The target was a carboxypeptidase regulatory-like domain-containing protein from Chitinibacteraceae.

Target sequence: MTRFRKMGTYGALWLALAAPLFAADPAAQPNFVTGGVGDEELASLNAVKPQYNVRLLLTQKDGAYIAGVPVTIVDRKGATVLEAESKGPHLFVQLPDGSYRISATYEGKTLARSVSVKGNAARNVHFAW

Starting nanobody, numbered sequentially rather than by an antibody scheme: EVQLVESGGGLVQAGGSLRLSCAASGFSLSGAIATWYRQAPGKEREWVAAILLRGSTYYADSVKGRFTISRDNSKNTVYLQMNSLKPEDTAVYYCNVFVLLVGRPEEDYWGQGTQVTVSS

Predicted structure:
Amino acid sequence: MTRFRKMGTYGALWLALAAPLFAADPAAQPNFVTGGVGDEELASLNAVKPQYNVRLLLTQKDGAYIAGVPVTIVDRKGATVLEAESKGPHLFVQLPDGSYRISATYEGKTLARSVSVKGNAARNVHFAW
Amino acid sequence: EVQLVESGGGLVQAGGSLRLSCAASGFSLSGAIATWYRQAPGKEREWVAAILLRGSTYYADSVKGRFTISRDNSKNTVYLQMNSLKPEDTAVYYCNVFVLLVGRPEEDYWGQGTQVTVSS
Repeated sequence: MTRFRKMGTYGALWLALAAPLFAADPAAQPNFVTGGVGDEELASLNAVKPQYNVRLLLTQKDGAYIAGVPVTIVDRKGATVLEAESKGPHLFVQLPDGSYRISATYEGKTLARSVSVKGNAARNVHFAW
Repeated sequence: EVQLVESGGGLVQAGGSLRLSCAASGFSLSGAIATWYRQAPGKEREWVAAILLRGSTYYADSVKGRFTISRDNSKNTVYLQMNSLKPEDTAVYYCNVFVLLVGRPEEDYWGQGTQVTVSS
């Protein structure tokens, strides 16, 4: 499947929503969505938000929204579960029960948080630079 | 104990190429985000390139198209291939590794750096 997307592209990034097939790519990734640039994308994210139990918000320290942030999630065994680039300040992912380490890298600086996922209880994670 | 050793720096003429290596010991690079930084005299250290656990790569705008970061997990080594070098690429280059483990505090590791000098 899919060769990968490039940074710096101004075109629409349809790829982020279509990745879940059987497929894969380097290992199959969980279902995730990302975006939130503008009212239309934000409304679409809000409509699907209940389907995702891990929800990232990515900002600068002053609250300004950012995009283009590489996100990596590993499980307790150290295996990579997700490796994706944000397309806006939001990235939502559905993860099975377990413990995870979530990282986000902006302009070379990596921040990380560990979370425990149980069922559909939401885990909201805010990274600020 | 985590240890990072950079090598491959040196003096090169503008337009030339160098390949930097960062050899890691004490843990596996397959479990870490690896990043190259550089610092020129009198300037702040700046980010150059990163490679994530599954091999996705990211570059600062100033080096896109000229530099390539890669990793060989069998040698536990990260590389920076630098092509079309310019005098403004002159800097000490540092390897940085951020280890992703559940429950660990945020910490990263740095090498001692390798000098790259690009002459006209």

All structures and changes in binding described here were computed, not measured.

The first mutant combined p.Tyr58Phe in CDR2 with p.Phe98Leu in CDR3. Tyr58 had packed against target Pro70 and Glu85, and Phe98 against target Thr110 and Ala112. The pair was predicted to destabilize the complex severely. No reliable pose emerged, and either the lost hydroxyl or the lost ring could have been responsible.

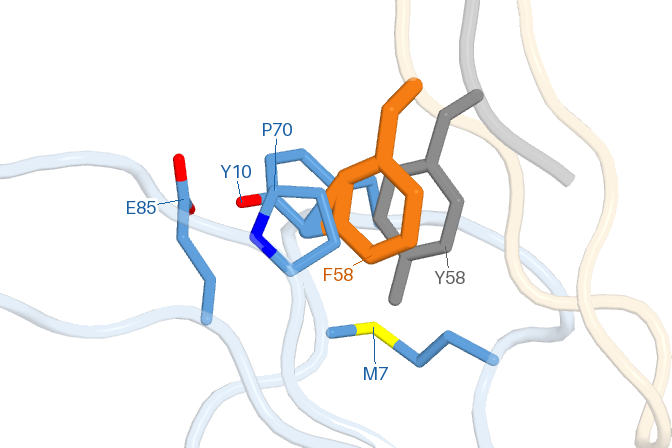
The p.Tyr58Phe swap near target Pro70 and Glu85, with the old side chain gray, the new one orange and target residues blue. Only one of the repeated predictions is pictured each time, with dashes for its possible hydrogen bonds; the text counts only contacts that most of the models share.

Next came p.Gly31Arg in CDR1 and p.Arg104Tyr in CDR3. Gly31 had made no steady contact, while Arg104 had hydrogen-bonded through its backbone to target Arg101. Strong stabilization was predicted, and this became the working design. Arg31 reached target Gly78, Tyr104 kept the backbone bond, and binder Glu106 gained a salt bridge to target Arg101, though some packing was lost elsewhere. Removing a positive charge near that arginine may have helped, but neither swap was tested alone.

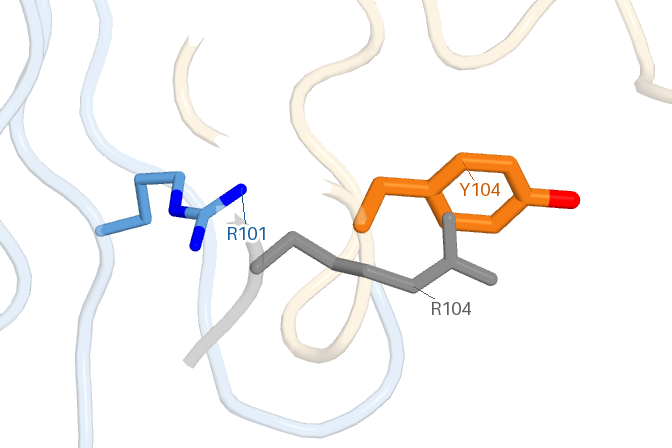
The p.Arg104Tyr swap beside target Arg101.

Another mutant paired p.Tyr58Phe with p.Leu100Ser in CDR3. Tyr58 had rested on target Pro70, and Leu100 on target Thr72, Val74 and Ser103. The prediction was a far less stable complex. The pose was uncertain; serine probably covered too little of that strand surface, although Phe58 may have contributed.

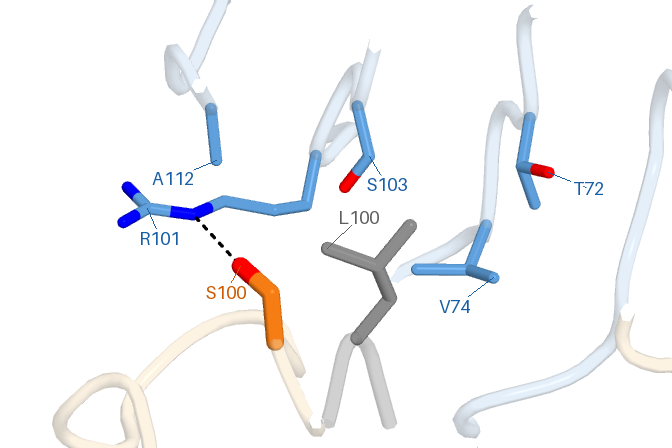
The p.Leu100Ser swap near target Thr72, Val74 and Ser103.

The swaps p.Phe98Trp and p.Val102Asp replaced the ring lying on target Thr110 and Ala112 and a CDR3 valine that grazed target Asp75, Arg76 and Arg101. Together they were predicted to destabilize the complex greatly. Without a dependable pose, crowding by tryptophan and repulsion from target Asp75 were only possibilities.

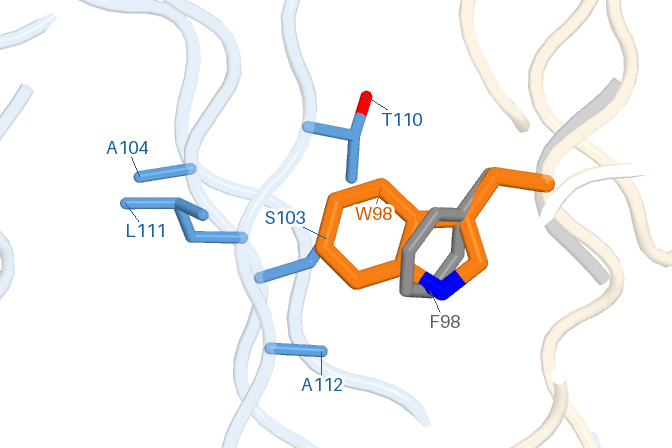
The p.Phe98Trp swap, overlaid on the earlier pose, near target Thr110 and Ala112.

The single swap p.Val102Pro altered the same loosely engaged valine. It was predicted to stabilize the complex and joined the working design. Pro102 packed against target Arg76, and its ring may have held CDR3 in a suitable bend.

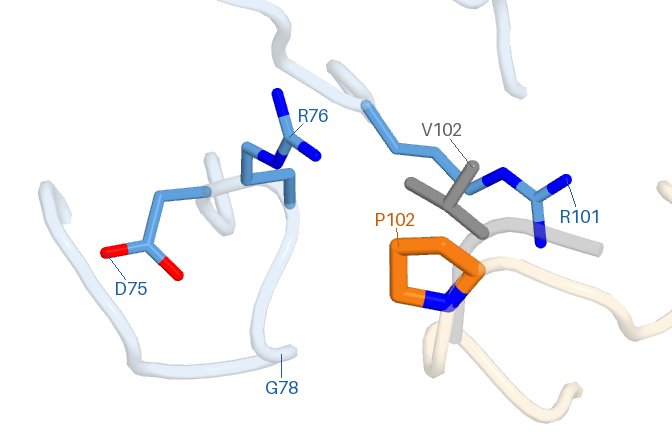
The p.Val102Pro swap among target Asp75, Arg76, Gly78 and Arg101.

With p.Phe98Tyr and p.Leu100His, a mutant changed the residues covering target Thr110 and Ala112 and target Thr72, Val74 and Ser103, respectively. Heavy destabilization was predicted. The nanobody had no convincing placement, perhaps because both swaps put polar groups where hydrocarbon had fitted.

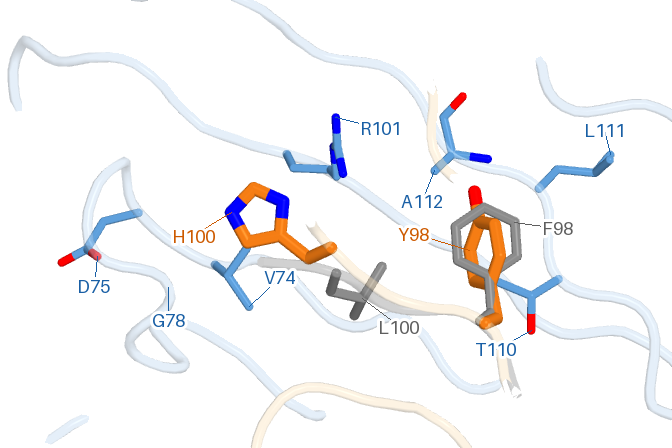
The p.Leu100His and p.Phe98Tyr swaps, overlaid on the earlier pose, near target Val74, Thr110 and Ala112.

Then p.Arg31Met was combined with p.Arg54Tyr in CDR2. Arg31 had hydrogen-bonded to the backbone of target Lys77 and Gly78, while Arg54 had packed against and hydrogen-bonded to target Thr80 and Glu83. The complex was predicted to be much less stable. No trustworthy pose remained to distinguish lost hydrogen bonds from a poorly fitting ring.

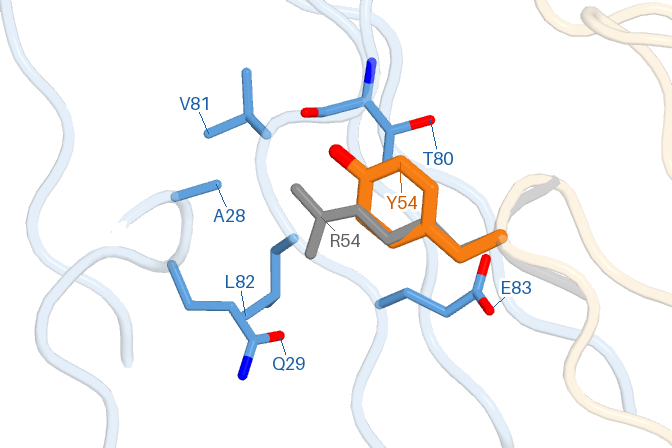
The p.Arg54Tyr swap, overlaid on the earlier pose, near target Thr80 and Glu83.

In CDR1, p.Ile33Leu changed a residue that only brushed target Thr72, Ser103, Thr105 and Thr110. This swap alone was predicted to destabilize the complex sharply. The pose became unreliable, which such light contacts did not explain; isoleucine's branching may have supported the neighboring loops.

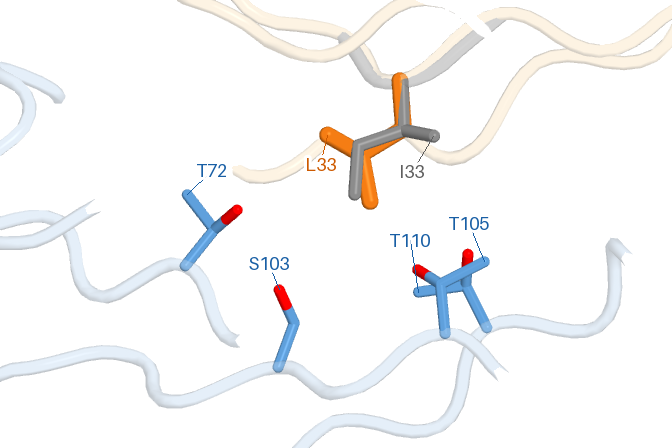
The p.Ile33Leu swap, overlaid on the earlier pose, near target Thr72, Ser103, Thr105 and Thr110.

The pair p.Phe98Tyr and p.Leu100Tyr revisited the side chains lying over target Thr110, Ala112, Thr72, Val74 and Ser103. A large loss of stability was predicted. No clear binding arrangement was found, and the extra bulk or hydroxyls may have spoiled a close nonpolar fit.

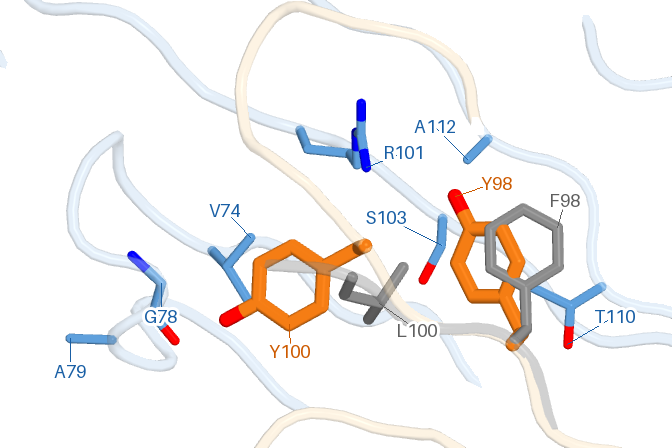
The p.Leu100Tyr and p.Phe98Tyr swaps, overlaid on the earlier pose, near target Val74, Ser103 and Thr110.

Next, p.Ile33Asn and p.Pro102Asp replaced the lightly contacting isoleucine and the proline against target Arg76. They were predicted to destabilize the complex profoundly. The pose was again unresolved. Both swaps might have disturbed loop shape, but their effects could not be separated.

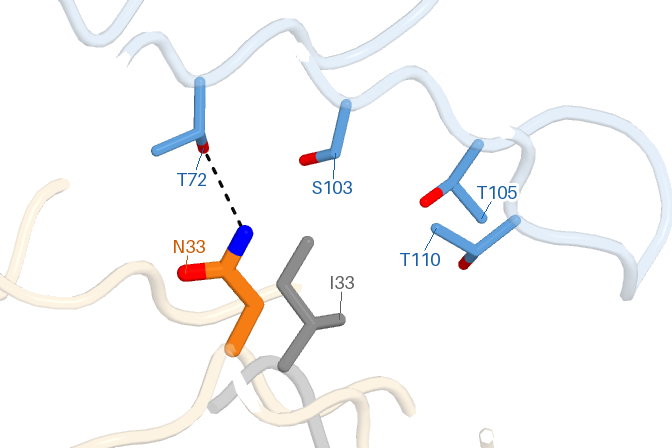
The p.Ile33Asn swap near target Thr72, Ser103, Thr105 and Thr110.

Two CDR3 swaps, p.Leu101Asp and p.Glu106Leu, followed. Binder Leu101 had skimmed target Lys77, Gly78 and Arg101. Glu106 had packed against target Arg101, Ala112 and Arg113, with a salt bridge to Arg101 and hydrogen bonds to Ser114. This mutant was predicted to stabilize the complex and became the working design. Leu106 kept the packing without the polar bonds, Asp101 made a backbone hydrogen bond to target Arg101, and Pro102 also reached target Gly78. Leucine plausibly suited the arginines' hydrocarbon stems, while aspartate kept a negative charge near this basic patch.

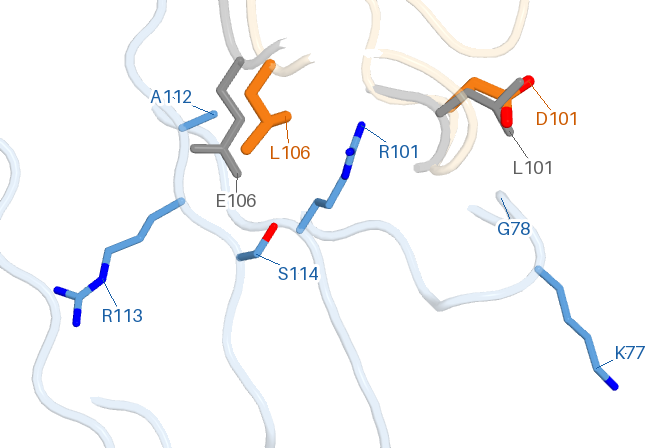
The p.Glu106Leu and p.Leu101Asp swaps near target Lys77, Arg101, Ala112 and Arg113.

Also in CDR3, p.Val99Tyr and p.Leu106Asn changed a valine in slight contact with target Arg101 and the leucine against target Arg101, Ala112 and Arg113. The predicted destabilization was large. Tyr99 remained peripheral, while Asn106 hydrogen-bonded to target Arg101 and Ala112 but packed only against the alanine. Binder Arg31 and Leu100 also lost packing, so the new bonds apparently did not offset a looser fit.

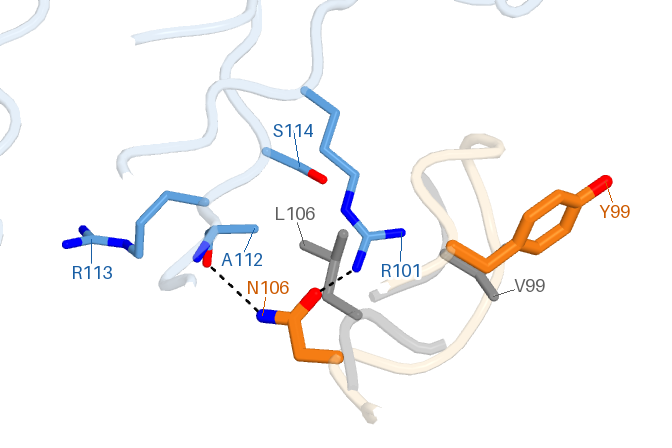
The p.Leu106Asn and p.Val99Tyr swaps near target Arg101, Ala112 and Arg113.

The swaps p.Arg54Ser and p.Leu106Val shortened the arginine on target Thr80 and Glu83 and the same leucine. They were predicted to destabilize the complex drastically. No credible pose was obtained, possibly because both edges of the interface lost packing at once.

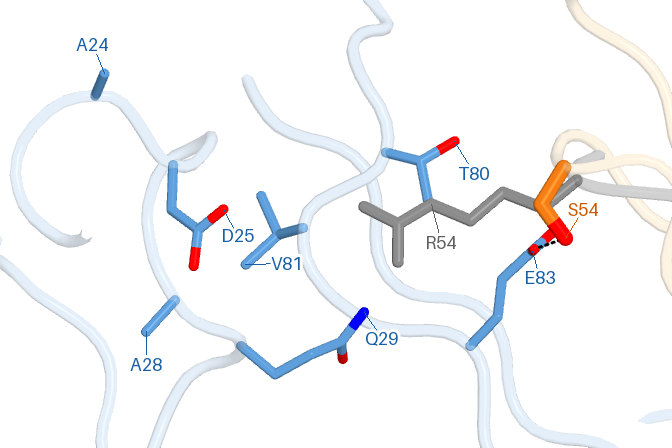
The p.Arg54Ser swap near target Thr80 and Glu83.

Another mutant joined p.Arg54Ser to p.Pro102Val, replacing a proline that had touched target Arg76 and Gly78 and made a backbone bond to target Arg101. Destabilization was predicted, plain but less severe. Ser54 hydrogen-bonded to target Glu83 but left Thr80, Val102 retained only target Arg76, and binder Leu53 lost its backbone bond to Glu83. Reduced packing and the undoing of the favorable proline swap probably both contributed.

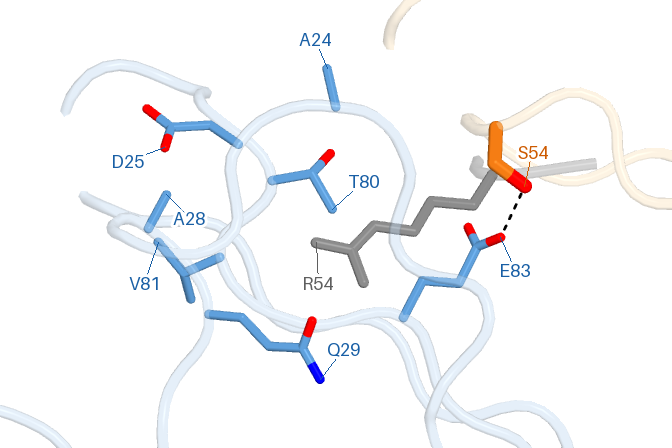
The p.Arg54Ser swap beside target Gln29, Thr80 and Glu83.

On its own, p.Arg54Leu replaced the arginine that had packed against and hydrogen-bonded to target Thr80 and Glu83. Stability was predicted to stay about the same, and the swap was not kept. Leu54 lost the bond to Thr80 but preserved the packing and the backbone bond to Glu83, suggesting that those mattered more than charge.

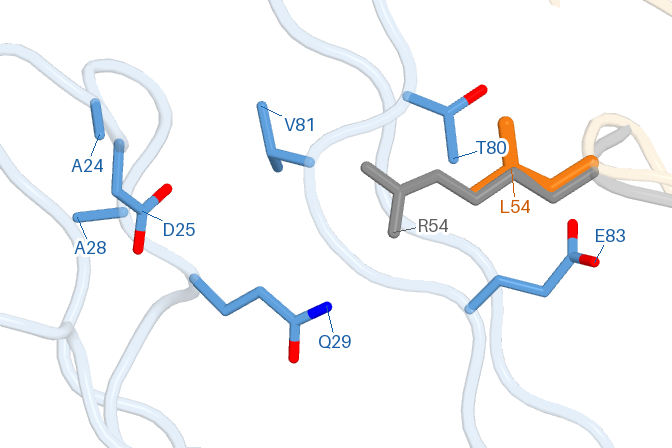
The p.Arg54Leu swap near target Thr80 and Glu83.

The best design carried p.Gly31Arg, p.Leu101Asp, p.Val102Pro, p.Arg104Tyr and p.Glu106Leu, and was predicted with a confident interface to form a far more stable complex than the starting nanobody.

Final sequence: EVQLVESGGGLVQAGGSLRLSCAASGFSLSRAIATWYRQAPGKEREWVAAILLRGSTYYADSVKGRFTISRDNSKNTVYLQMNSLKPEDTAVYYCNVFVLDPGYPLEDYWGQGTQVTVSS

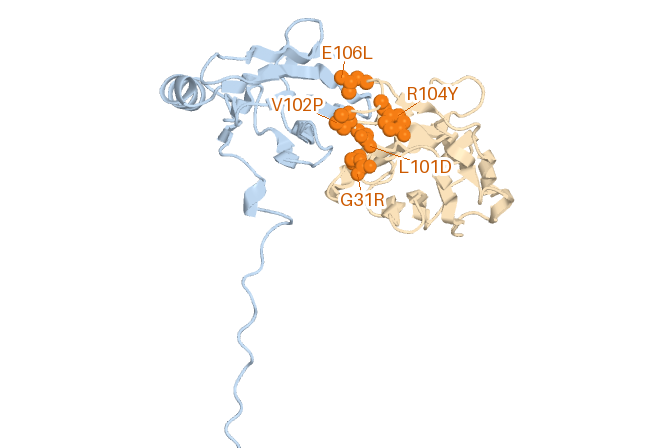
The final complex, with the target pale blue, the binder pale orange and the changed side chains as orange spheres.

Overall, the predictions favored nonpolar cover for the target's strands: Phe98 over target Thr110 and Ala112, Leu100 over target Thr72, Val74 and Ser103, and Leu106 against target Arg101, Ala112 and Arg113. They favored proline at binder position 102, and designs carrying Arg31, Asp101 and Tyr104, with the CDR3 backbone bonded to target Arg101. CDR2 held target Glu83 through hydrogen bonds and accepted arginine or leucine at position 54, while Tyr58 met target Pro70 and Glu85, and framework Tyr37 and Trp47 met the target's Glu107–Gly108 loop. The predictions argued against replacing Ile33, even with leucine. On the weaker evidence of paired swaps, they also disfavored changing Tyr58, Phe98 or Leu100, placing aspartate at 102, serine or tyrosine at 54, or valine or asparagine at 106.